User: The target is 4-carboxymuconolactone decarboxylase from Actinomycetes.

Target sequence: MSATRKPIPKVAYAPMLGLETYVRARVDKRYSHLVQLRASALNQCVYCLAMHRRDAKKDGWSEEKISSTERWTDYKEQFSDEECAALELTDAVTRIHGEESVPDELWDRVERLHGEKGARNLLMAIVAINAWNRIGITTRLDPRSLSGVDDFDLGIRA

Starting minibinder: NVEDLKNKDPKTLPEFVDVSNEVWDEIDKEKKKFKEGPSLETARKIVELFAIYFDLARKFAFSED

A model of the two together, with the target as the first chain:
């Protein structure tokens, strides 16, 4: 394991926590888990994966459901249309490379299934987890510092 | 309990994450109660829980390593 880096100053978390508050107040936990797990898997943030696998299990998600979410494109039949739209938006925004990354068809479908406000709240949730992923990866946050994480959460046992 | 949450003093990011999750679990319970039967008591408790969350966030953000 590479050495951890000094964390960002604690006061810098204040604006991050403001964004987190917005998302937690407006996005249902069902969709927060989907977005957080999938984005963290795409970015390979081991710290965020450990945290969100643990949290999803606390909310009653099975290890199979968590794993399927992380690799959702291989398991599309397990997800509703609303869930697929949220996961597809997560993929598109996480991999963003110019305006064509989120085509009109995708955005319009997310709006139809989640409403205008729901689509924008999902976007903010995706932005939030990607920001956390960047901090965690860049500063090499140690997932073993988290309380209550097991071998599955840590990615040691598939 | 709410009173126990008010007295928490999270010093690390993992500690804050844990206490934050506890506060939000309580907020979610109260929001469900309010949706099922709106009341002033439930509304006041939701406001109190948000105040607790922001105070905990303040304590964490300005704490020393």
């Amino acid at each position: 394991m590479s050495a951890t880096r000094k964390p960002i100053p604690k006061v810098a978390y204040a604006p991050m926590l403001g964004l987190e508050t917005y998302v937690r107040a407006r996005v249902d936990k069902r969709y927060s888990h989907l977005v957080q797990l999938r984005a963290s898997a795409l970015n390979q943030c081991v710290y965020c994966l450990a945290m969100h696998r643990r949290d999803a299990k606390k909310d009653g998600w099975s290890e199979e459901k968590i794993s399927s979410t992380e690799r959702w494109t291989d398991y599309k039949e397990q997800f509703s249309d609303e869930e697929c739209a949220a996961l597809e938006l997560t993929d598109a925004v996480t991999r963003i490379h110019g305006e064509e990354s989120v085509p009109d068809e995708l955005w319009d479908r997310v709006e139809r299934l989640h409403g205008e406000k729901g689509a924008r709240n999902l976007l903010m949730a995706i932005v939030a987890i990607n920001a956390w992923n960047r901090i965690g990866i860049t500063t090499r946050l140690d997932p073993r510092s988290l309380s209550g994480v097991d071998d599955f959460d840590l990615g040691i046992r598939a | 309990n709410v009173e126990d949450l008010k007295n928490k003093d999270p010093k690390t990011l993992p500690e804050f994450v844990d206490v934050s999750n506890e506060v939000w679990d309580e907020i979610d319970k109260e929001k469900k109660k309010f949706k099922e039967g709106p009341s002033l008591e439930t509304a006041r408790k939701i406001v109190e829980l948000f105040a607790i969350y922001f105070d905990l966030a303040r304590k964490f953000a300005f704490s020393e390593d």

Model: Every structure here, and every verdict on whether a mutation strengthens, weakens or maintains binding, is computed rather than measured.

User: What does p.Glu22Leu do to the binder? Glu22, in its second helix, has no lasting contact with the target.

Model: The mutant ranks about the same, so the starting design remains the parent. Leu22 makes no stable contact either, which probably explains why losing the charge matters little.

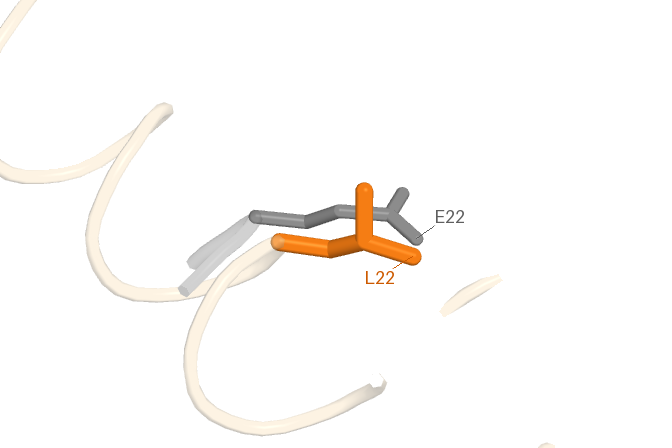
The site of p.Glu22Leu, with the old side chain gray and the new orange; target residues, otherwise blue, are too distant to appear. Dashes in these pictures mark polar contacts in a single prediction; the text goes by what most predictions agree on, which may be fewer bonds.

User: What about p.Val17Gln, p.Ser20Thr and p.Ala61Leu? In helix 2, Val17 rests on target Met51 and Ser20 grazes target Arg24. In helix 3, Ala61 shares a backbone hydrogen bond with target Val11.

Model: This is a better predicted binder and becomes the parent. Gln17 keeps the Met51 contact and hydrogen-bonds to target Tyr47, Leu61 lies against target Tyr13, Ala14 and Leu17, and Thr20 has no steady partner. Binder Leu13 and Pro14 also reach target Trp132 and Tyr47, respectively. Fuller coverage of this largely nonpolar surface plausibly outweighs the contacts lost elsewhere, though no single mutation can be credited.

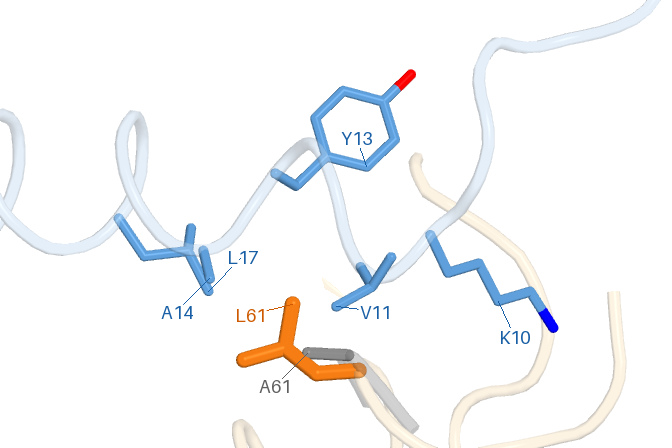
Mutation p.Ala61Leu beside target Lys10, Val11, Tyr13, Ala14 and Leu17.

User: Suppose p.Leu13Phe accompanies the reversions p.Gln17Val and p.Leu61Ala. Leu13, in helix 2, touches target Tyr13 and Trp132, while Gln17 and Leu61 hold the contacts just described.

Model: That mutant ranks far worse, and it cannot be placed reliably on the target. The reversions may surrender useful packing, and phenylalanine may crowd the target's aromatic rings, but the effects cannot be separated.

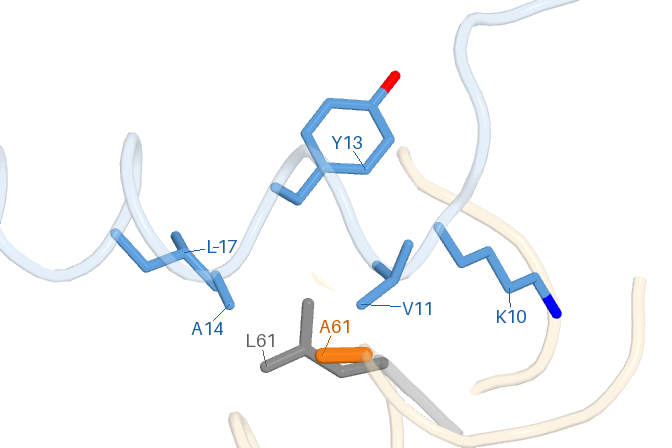
Mutation p.Leu61Ala with target Lys10, Val11, Tyr13, Ala14 and Leu17.

User: How do p.Lys11Glu, p.Pro14Ile and p.Leu61Glu fare? The loop backbone at Lys11 hydrogen-bonds to target Lys10, Pro14 in helix 2 meets target Tyr47 and Ser145, and Leu61 covers the patch around target Ala14.

Model: They give a far poorer predicted binder, with no dependable binding geometry. A carboxylate at position 61 would likely be costly against a nonpolar patch, although either other mutation could contribute.

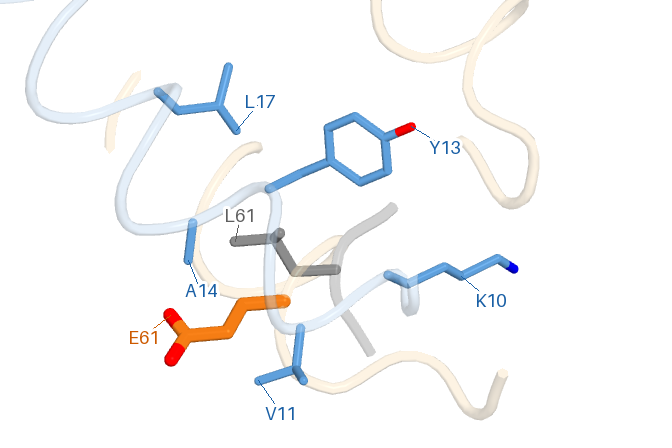
Target Lys10, Val11, Tyr13, Ala14 and Leu17 around p.Leu61Glu.

User: And p.Asp28Tyr alone? Asp28, in helix 2, forms a salt bridge with target Lys29.

Model: The ranking is essentially unchanged, and the parent stays. Tyr28 leans against that lysine, so either packing substitutes for the charge pair or the bridge contributes little.

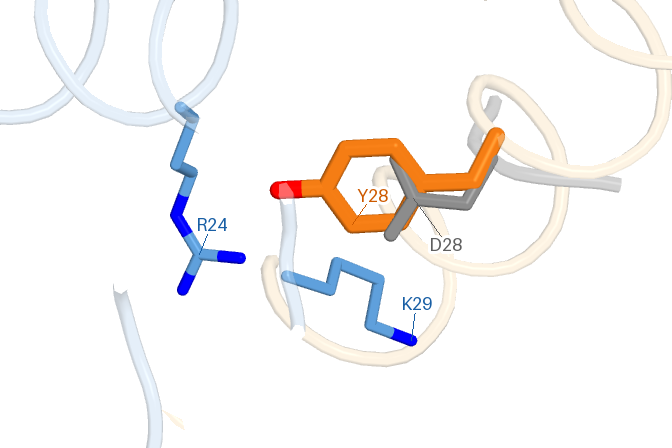
Mutation p.Asp28Tyr near target Arg24 and Lys29.

User: What happens with p.Asp18Leu? Asp18, in helix 2, makes a salt bridge with target Arg54, hydrogen-bonds to target Ser147 and touches target Leu146.

Model: It ranks better, and Leu18 is carried forward. The leucine only brushes Arg54 and Ser147, but binder Pro14 regains packing against target Leu146, as does binder Trp24 against target Ala25. One inference is that stripping water from the aspartate costs more than its polar bonds repay, and that the helix settles better without it.

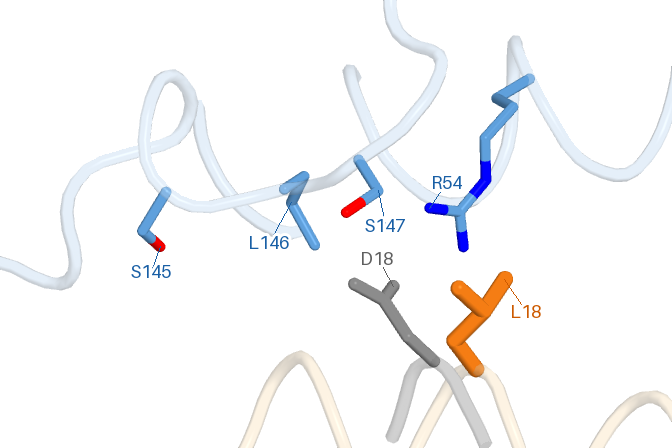
Mutation p.Asp18Leu facing target Arg54, Ser145, Leu146 and Ser147.

User: Consider p.Gln17Tyr, p.Ala57Val and p.Leu61Phe. Gln17 engages target Tyr47 and Met51, Ala57 in helix 3 just reaches target Leu17, and Leu61 sits on target Tyr13, Ala14 and Leu17.

Model: The mutant ranks far worse, and its position on the target is uncertain. Aromatic rings may be too bulky for sites that glutamine and leucine already fill, but there are no trustworthy contacts to confirm this.

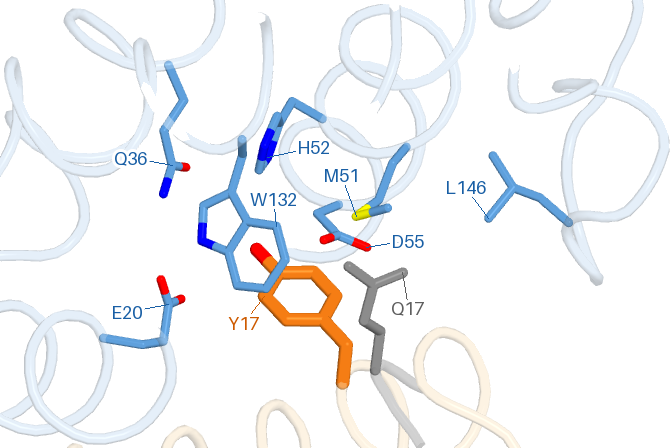
Mutation p.Gln17Tyr among target residues including Met51, His52, Asp55 and Trp132.

User: What of p.Pro14His, p.Phe16Ile and p.Trp24Tyr, all in helix 2? Pro14 contacts target Tyr47, Ser145 and Leu146, Phe16 contacts target Leu17, and Trp24 spans target Thr21, Arg24 and Ala25.

Model: The result is a much poorer predicted binder, lacking a convincing docked arrangement. Losing proline's compact ring or tryptophan's broad face could be responsible, though the blame cannot be assigned.

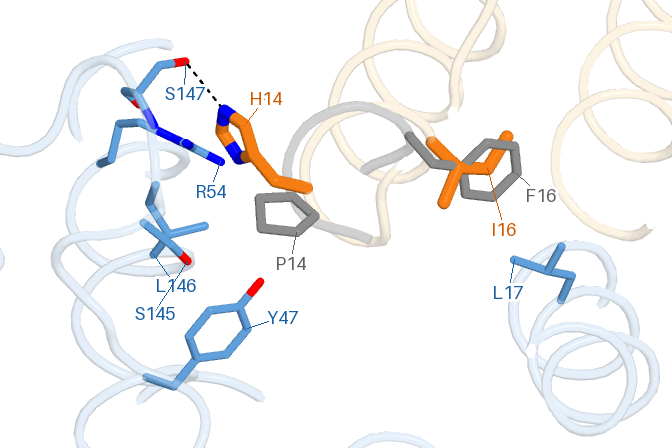
Mutations p.Pro14His and p.Phe16Ile with target Leu17, Tyr47, Arg54 and Ser145 to Ser147.

User: How about p.Leu13Glu, p.Asp28Glu and p.Asp65Arg? Leu13 lies against target Tyr13 and Trp132, Asp28 now only skims target Lys29, and the terminal Asp65 touches target Lys10 and hydrogen-bonds to its backbone.

Model: These rank far worse than the parent, and no reliable complex emerges. Placing a charge against the aromatic pair is a reasonable suspect, but reversing the terminal charge beside a lysine might also hurt.

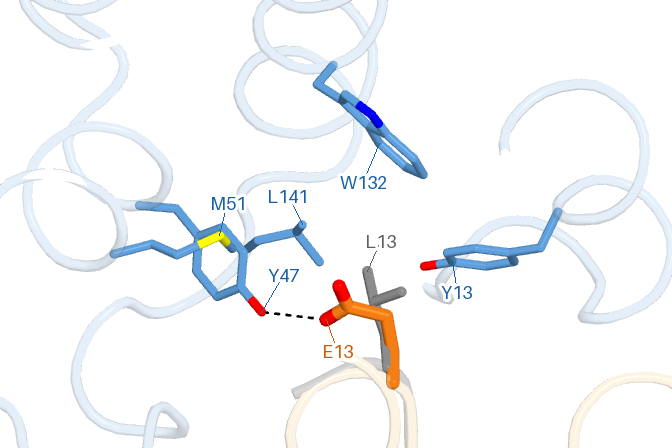
Mutation p.Leu13Glu amid target Tyr13, Tyr47, Met51, Trp132 and Leu141.

User: What follows from p.Val2Ile, p.Gln17Leu and p.Asp28Leu? Val2, in helix 1, has no regular target partner, Gln17 bonds to target Tyr47 and touches target Met51, and Asp28 skims target Lys29.

Model: The mutant ranks level with the parent and is not kept. Leu17 on the binder retains Met51 without the hydrogen bond, Leu28 grazes target Arg24, and Ile2 stays uninvolved. Binder Pro14 loses target Tyr47, while binder Thr20 gains target Arg24. Fit may therefore matter more than hydrogen bonding at position 17.

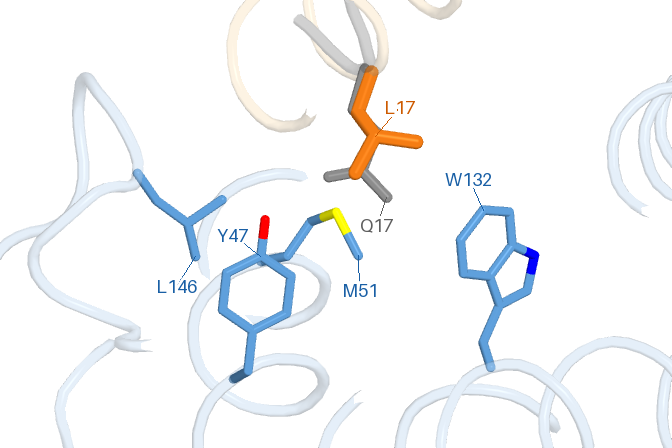
Mutation p.Gln17Leu beside target Tyr47, Met51, Trp132 and Leu146.

User: And p.Phe16Tyr, p.Leu18Gln and p.Asn21Thr? Along helix 2, Phe16 rests on target Leu17, Leu18 brushes target Arg54 and Ser147, and Asn21 hydrogen-bonds to target Arg24 and Asp55.

Model: It is a comparable predicted binder, so the parent stands. Tyr16 and Gln18 touch their neighbours only lightly, and binder Thr21 keeps just the Arg24 bond. Tolerance of glutamine suggests that the earlier gain at position 18 comes more from removing aspartate than from adding a hydrophobic group.

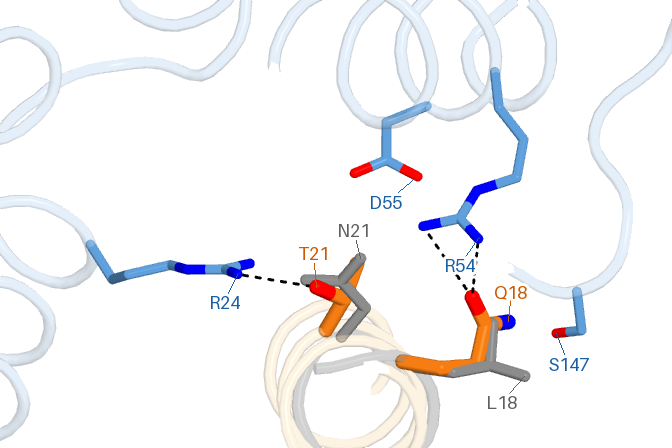
Mutations p.Asn21Thr and p.Leu18Gln with target Arg24, Arg54, Asp55 and Ser147.

User: What do p.Lys8Met, p.Val23Ala and p.Ala57Ile do? Neither Lys8, in a loop, nor Val23, in helix 2, holds a target contact, and Ala57 scarcely reaches target Leu17.

Model: Together they rank better, and all three enter the parent. Ile57 packs against target Leu17 and binder Tyr53 against target Thr21, while binder Leu61 and Trp24 release those respective residues. Met8 and Ala23 remain unengaged. Isoleucine plausibly fills a gap left by alanine, although its effect is not isolated.

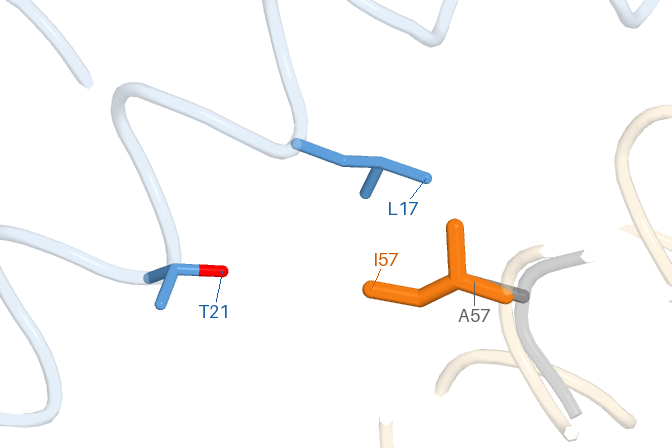
Mutation p.Ala57Ile next to target Leu17 and Thr21.

User: How does the pair p.Phe50Lys and p.Glu64Pro compare? Phe50, in helix 3, has no persistent target contact, and the loop backbone at Glu64 hydrogen-bonds to target Lys10.

Model: A better predicted binder results, and it takes over as parent. Pro64 preserves the backbone bond, and Lys50 finds no partner. Binder Tyr53, Phe54 and Leu61 gain packing against target Arg24, Thr21 and Leu17, respectively. Binder Asp25 no longer sits near the like-charged target Asp59, though binder Asn21 loses target Asp55. The benefit seems indirect, perhaps from a stiffer tail or a reseated helix 3.

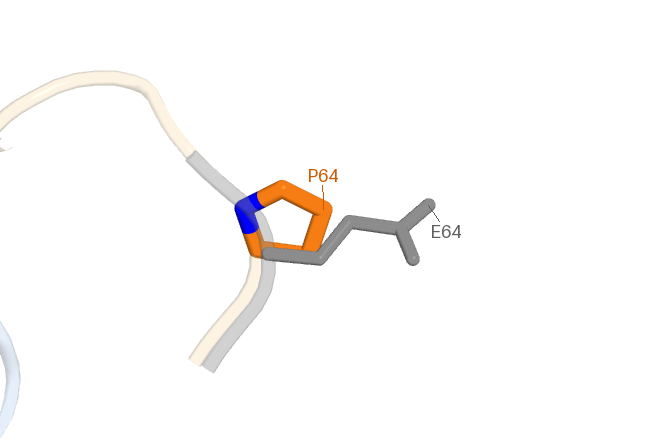
The site of p.Glu64Pro, with no target residue near enough to draw.

User: What about p.Leu13His, p.Pro14Ile and p.Phe60Asp? Leu13 meets target Tyr13 and Trp132, Pro14 meets target Tyr47, Ser145 and Leu146, and Phe60 in helix 3 lies on target Lys10 and Tyr13.

Model: This mutant ranks far worse, with no credible placement. It alters three packing residues at once, two to polar or charged ones, which probably disrupts the hydrophobic centre of the interface.

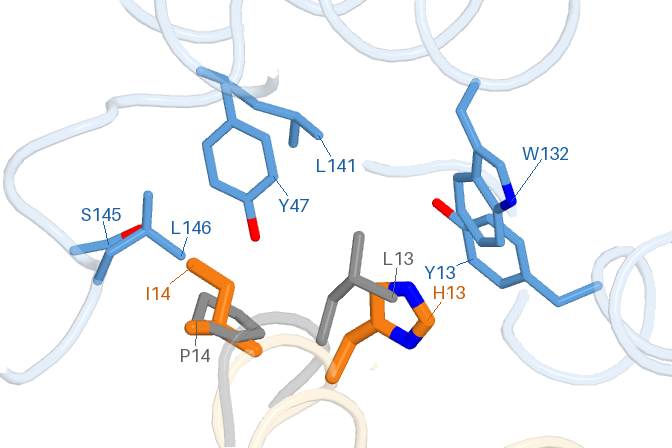
Mutations p.Pro14Ile and p.Leu13His, overlaid on the parent's pose, with target Tyr13, Tyr47, Trp132, Leu141, Ser145 and Leu146.

User: Take p.Pro14Tyr with p.Thr20Trp. Pro14 has those same partners, and Thr20 lightly touches target Arg24.

Model: They make a far poorer predicted binder. Tyr14 leaves target Tyr47 and Ser145, keeps Leu146 and hydrogen-bonds to Ser147, while Trp20 lies on target Glu20 and Arg24. Binder Asn21 and Tyr53 both lose that arginine. The large rings apparently make their contacts at the expense of more useful ones.

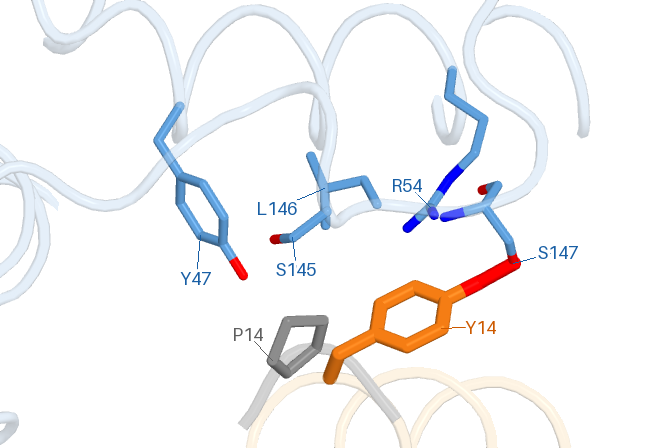
Mutation p.Pro14Tyr near target Tyr47, Arg54, Ser145, Leu146 and Ser147.

User: What does p.Asn21Thr do by itself? Asn21 currently hydrogen-bonds to target Arg24.

Model: The rank hardly moves, and the parent is retained. Threonine's hydroxyl group can serve the same role, and the Arg24 bond persists, which likely explains the tie. A salt bridge from binder Asp25 to target Lys58 disappears without evident cost.

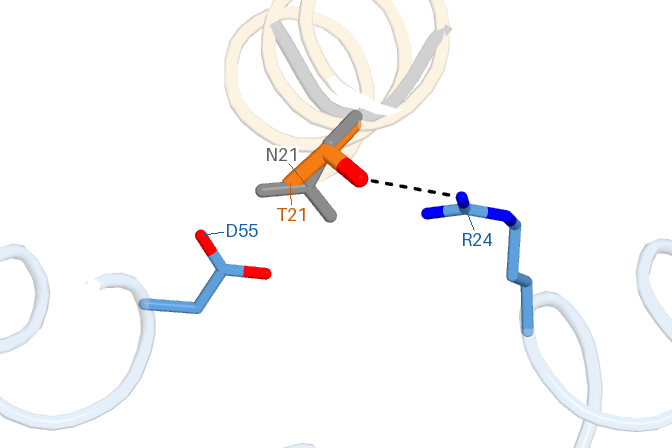
Mutation p.Asn21Thr facing target Arg24 and Asp55.

User: And p.Leu13Trp, p.Phe16Ile and p.Asn21Trp? Leu13 touches target Tyr13 and Trp132, Phe16 touches target Leu17, and Asn21 bonds to target Arg24.

Model: The combination ranks far worse. Trp13 additionally reaches target Tyr47 and Leu141, Ile16 keeps target Leu17, and Trp21 trades the arginine bond for target Lys29, His33 and Asp55. Meanwhile binder Pro14 loses target Tyr47 and Ser145, and binder Gln17 loses its hydrogen bond. The tryptophans may be levering helix 2 out of its seat.

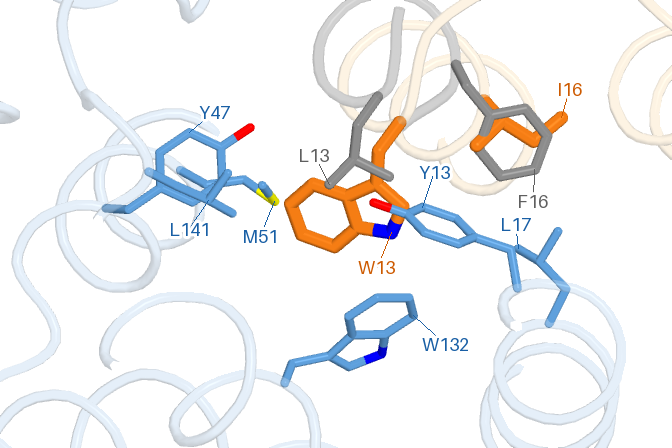
Mutations p.Leu13Trp and p.Phe16Ile with target Tyr13, Leu17, Tyr47, Met51, Trp132 and Leu141.

User: How do p.Phe16Val, p.Asn21Thr and p.Phe62Leu turn out? Phe16 rests on target Leu17, Asn21 bonds to target Arg24, and Phe62 in helix 3 has no stable target contact.

Model: This is a better predicted binder, and the mutations are kept. Binder Thr21 holds the arginine, while Val16 and Leu62 make no lasting contact. Binder Ile57 and Phe60 pick up packing against target Leu17, and binder Leu61 retains only target Ala14. Since p.Asn21Thr alone is neutral, the gain probably involves the other mutations, perhaps because a smaller residue 16 lets helix 3 shift.

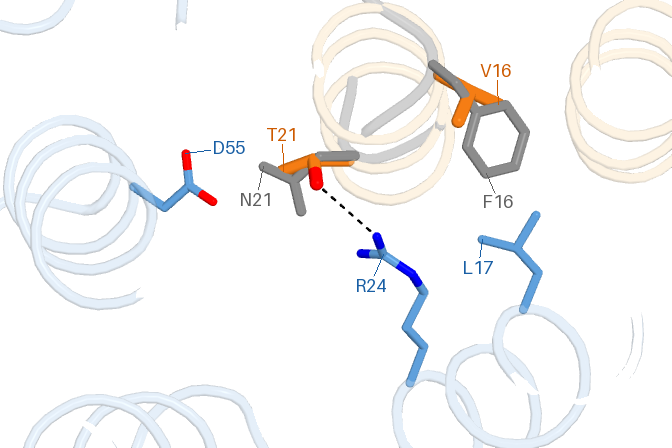
Mutations p.Asn21Thr and p.Phe16Val with target Leu17, Arg24 and Asp55.

User: Which design is best overall, and what does this target want from a binder?

Model: That last mutant is best. It ranks far better than the starting design, and its interface is predicted with confidence.

Its sequence: NVEDLKNMDPKTLPEVQLVTTEAWDEIDKEKKKFKEGPSLETARKIVELKAIYFDLIRKFLLSPD

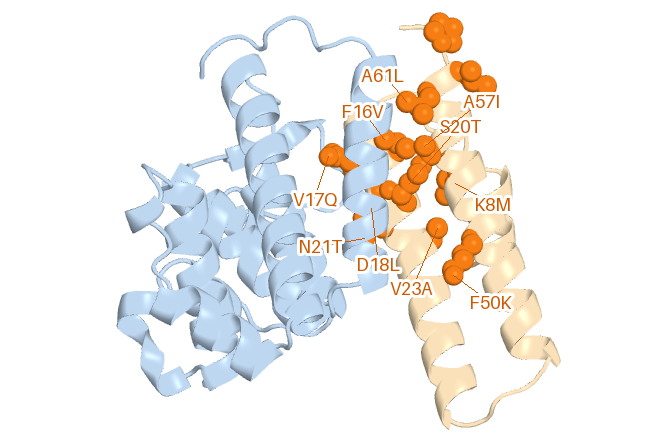
The whole final complex, with the target pale blue, the binder pale orange and side chains that differ from the start as orange spheres.

The predictions favor a closely fitted, mostly nonpolar centre. In helix 2, that means leucine at 13 against target Tyr13 and Trp132, proline at 14 against target Tyr47, Ser145 and Leu146, and a medium-sized glutamine or leucine at 17 against target Met51. In helix 3, hydrophobic Ile57, Phe60 and Leu61 together cover target Tyr13, Ala14 and Leu17.

Around that centre, they favor a small hydrogen-bonding side chain at 21 for target Arg24, and leucine or glutamine over aspartate at 18. The aromatic binder residues Trp24, Tyr53 and Phe54 cover target Thr21, Arg24 and Ala25, and the binder's Lys11 backbone and tail hold target Lys10. Acidic binder residues 22, 25 and 28 pair with target Lys58 and Lys29, although 22 and 28 are replaceable in earlier parents.

The predictions disfavor mutants that replace Pro14, put charges at 13, 60 or 61, or introduce large aromatic rings at 13, 17, 20, 21 or 61. Those warnings all come from combined mutations, so each is less certain for any single position.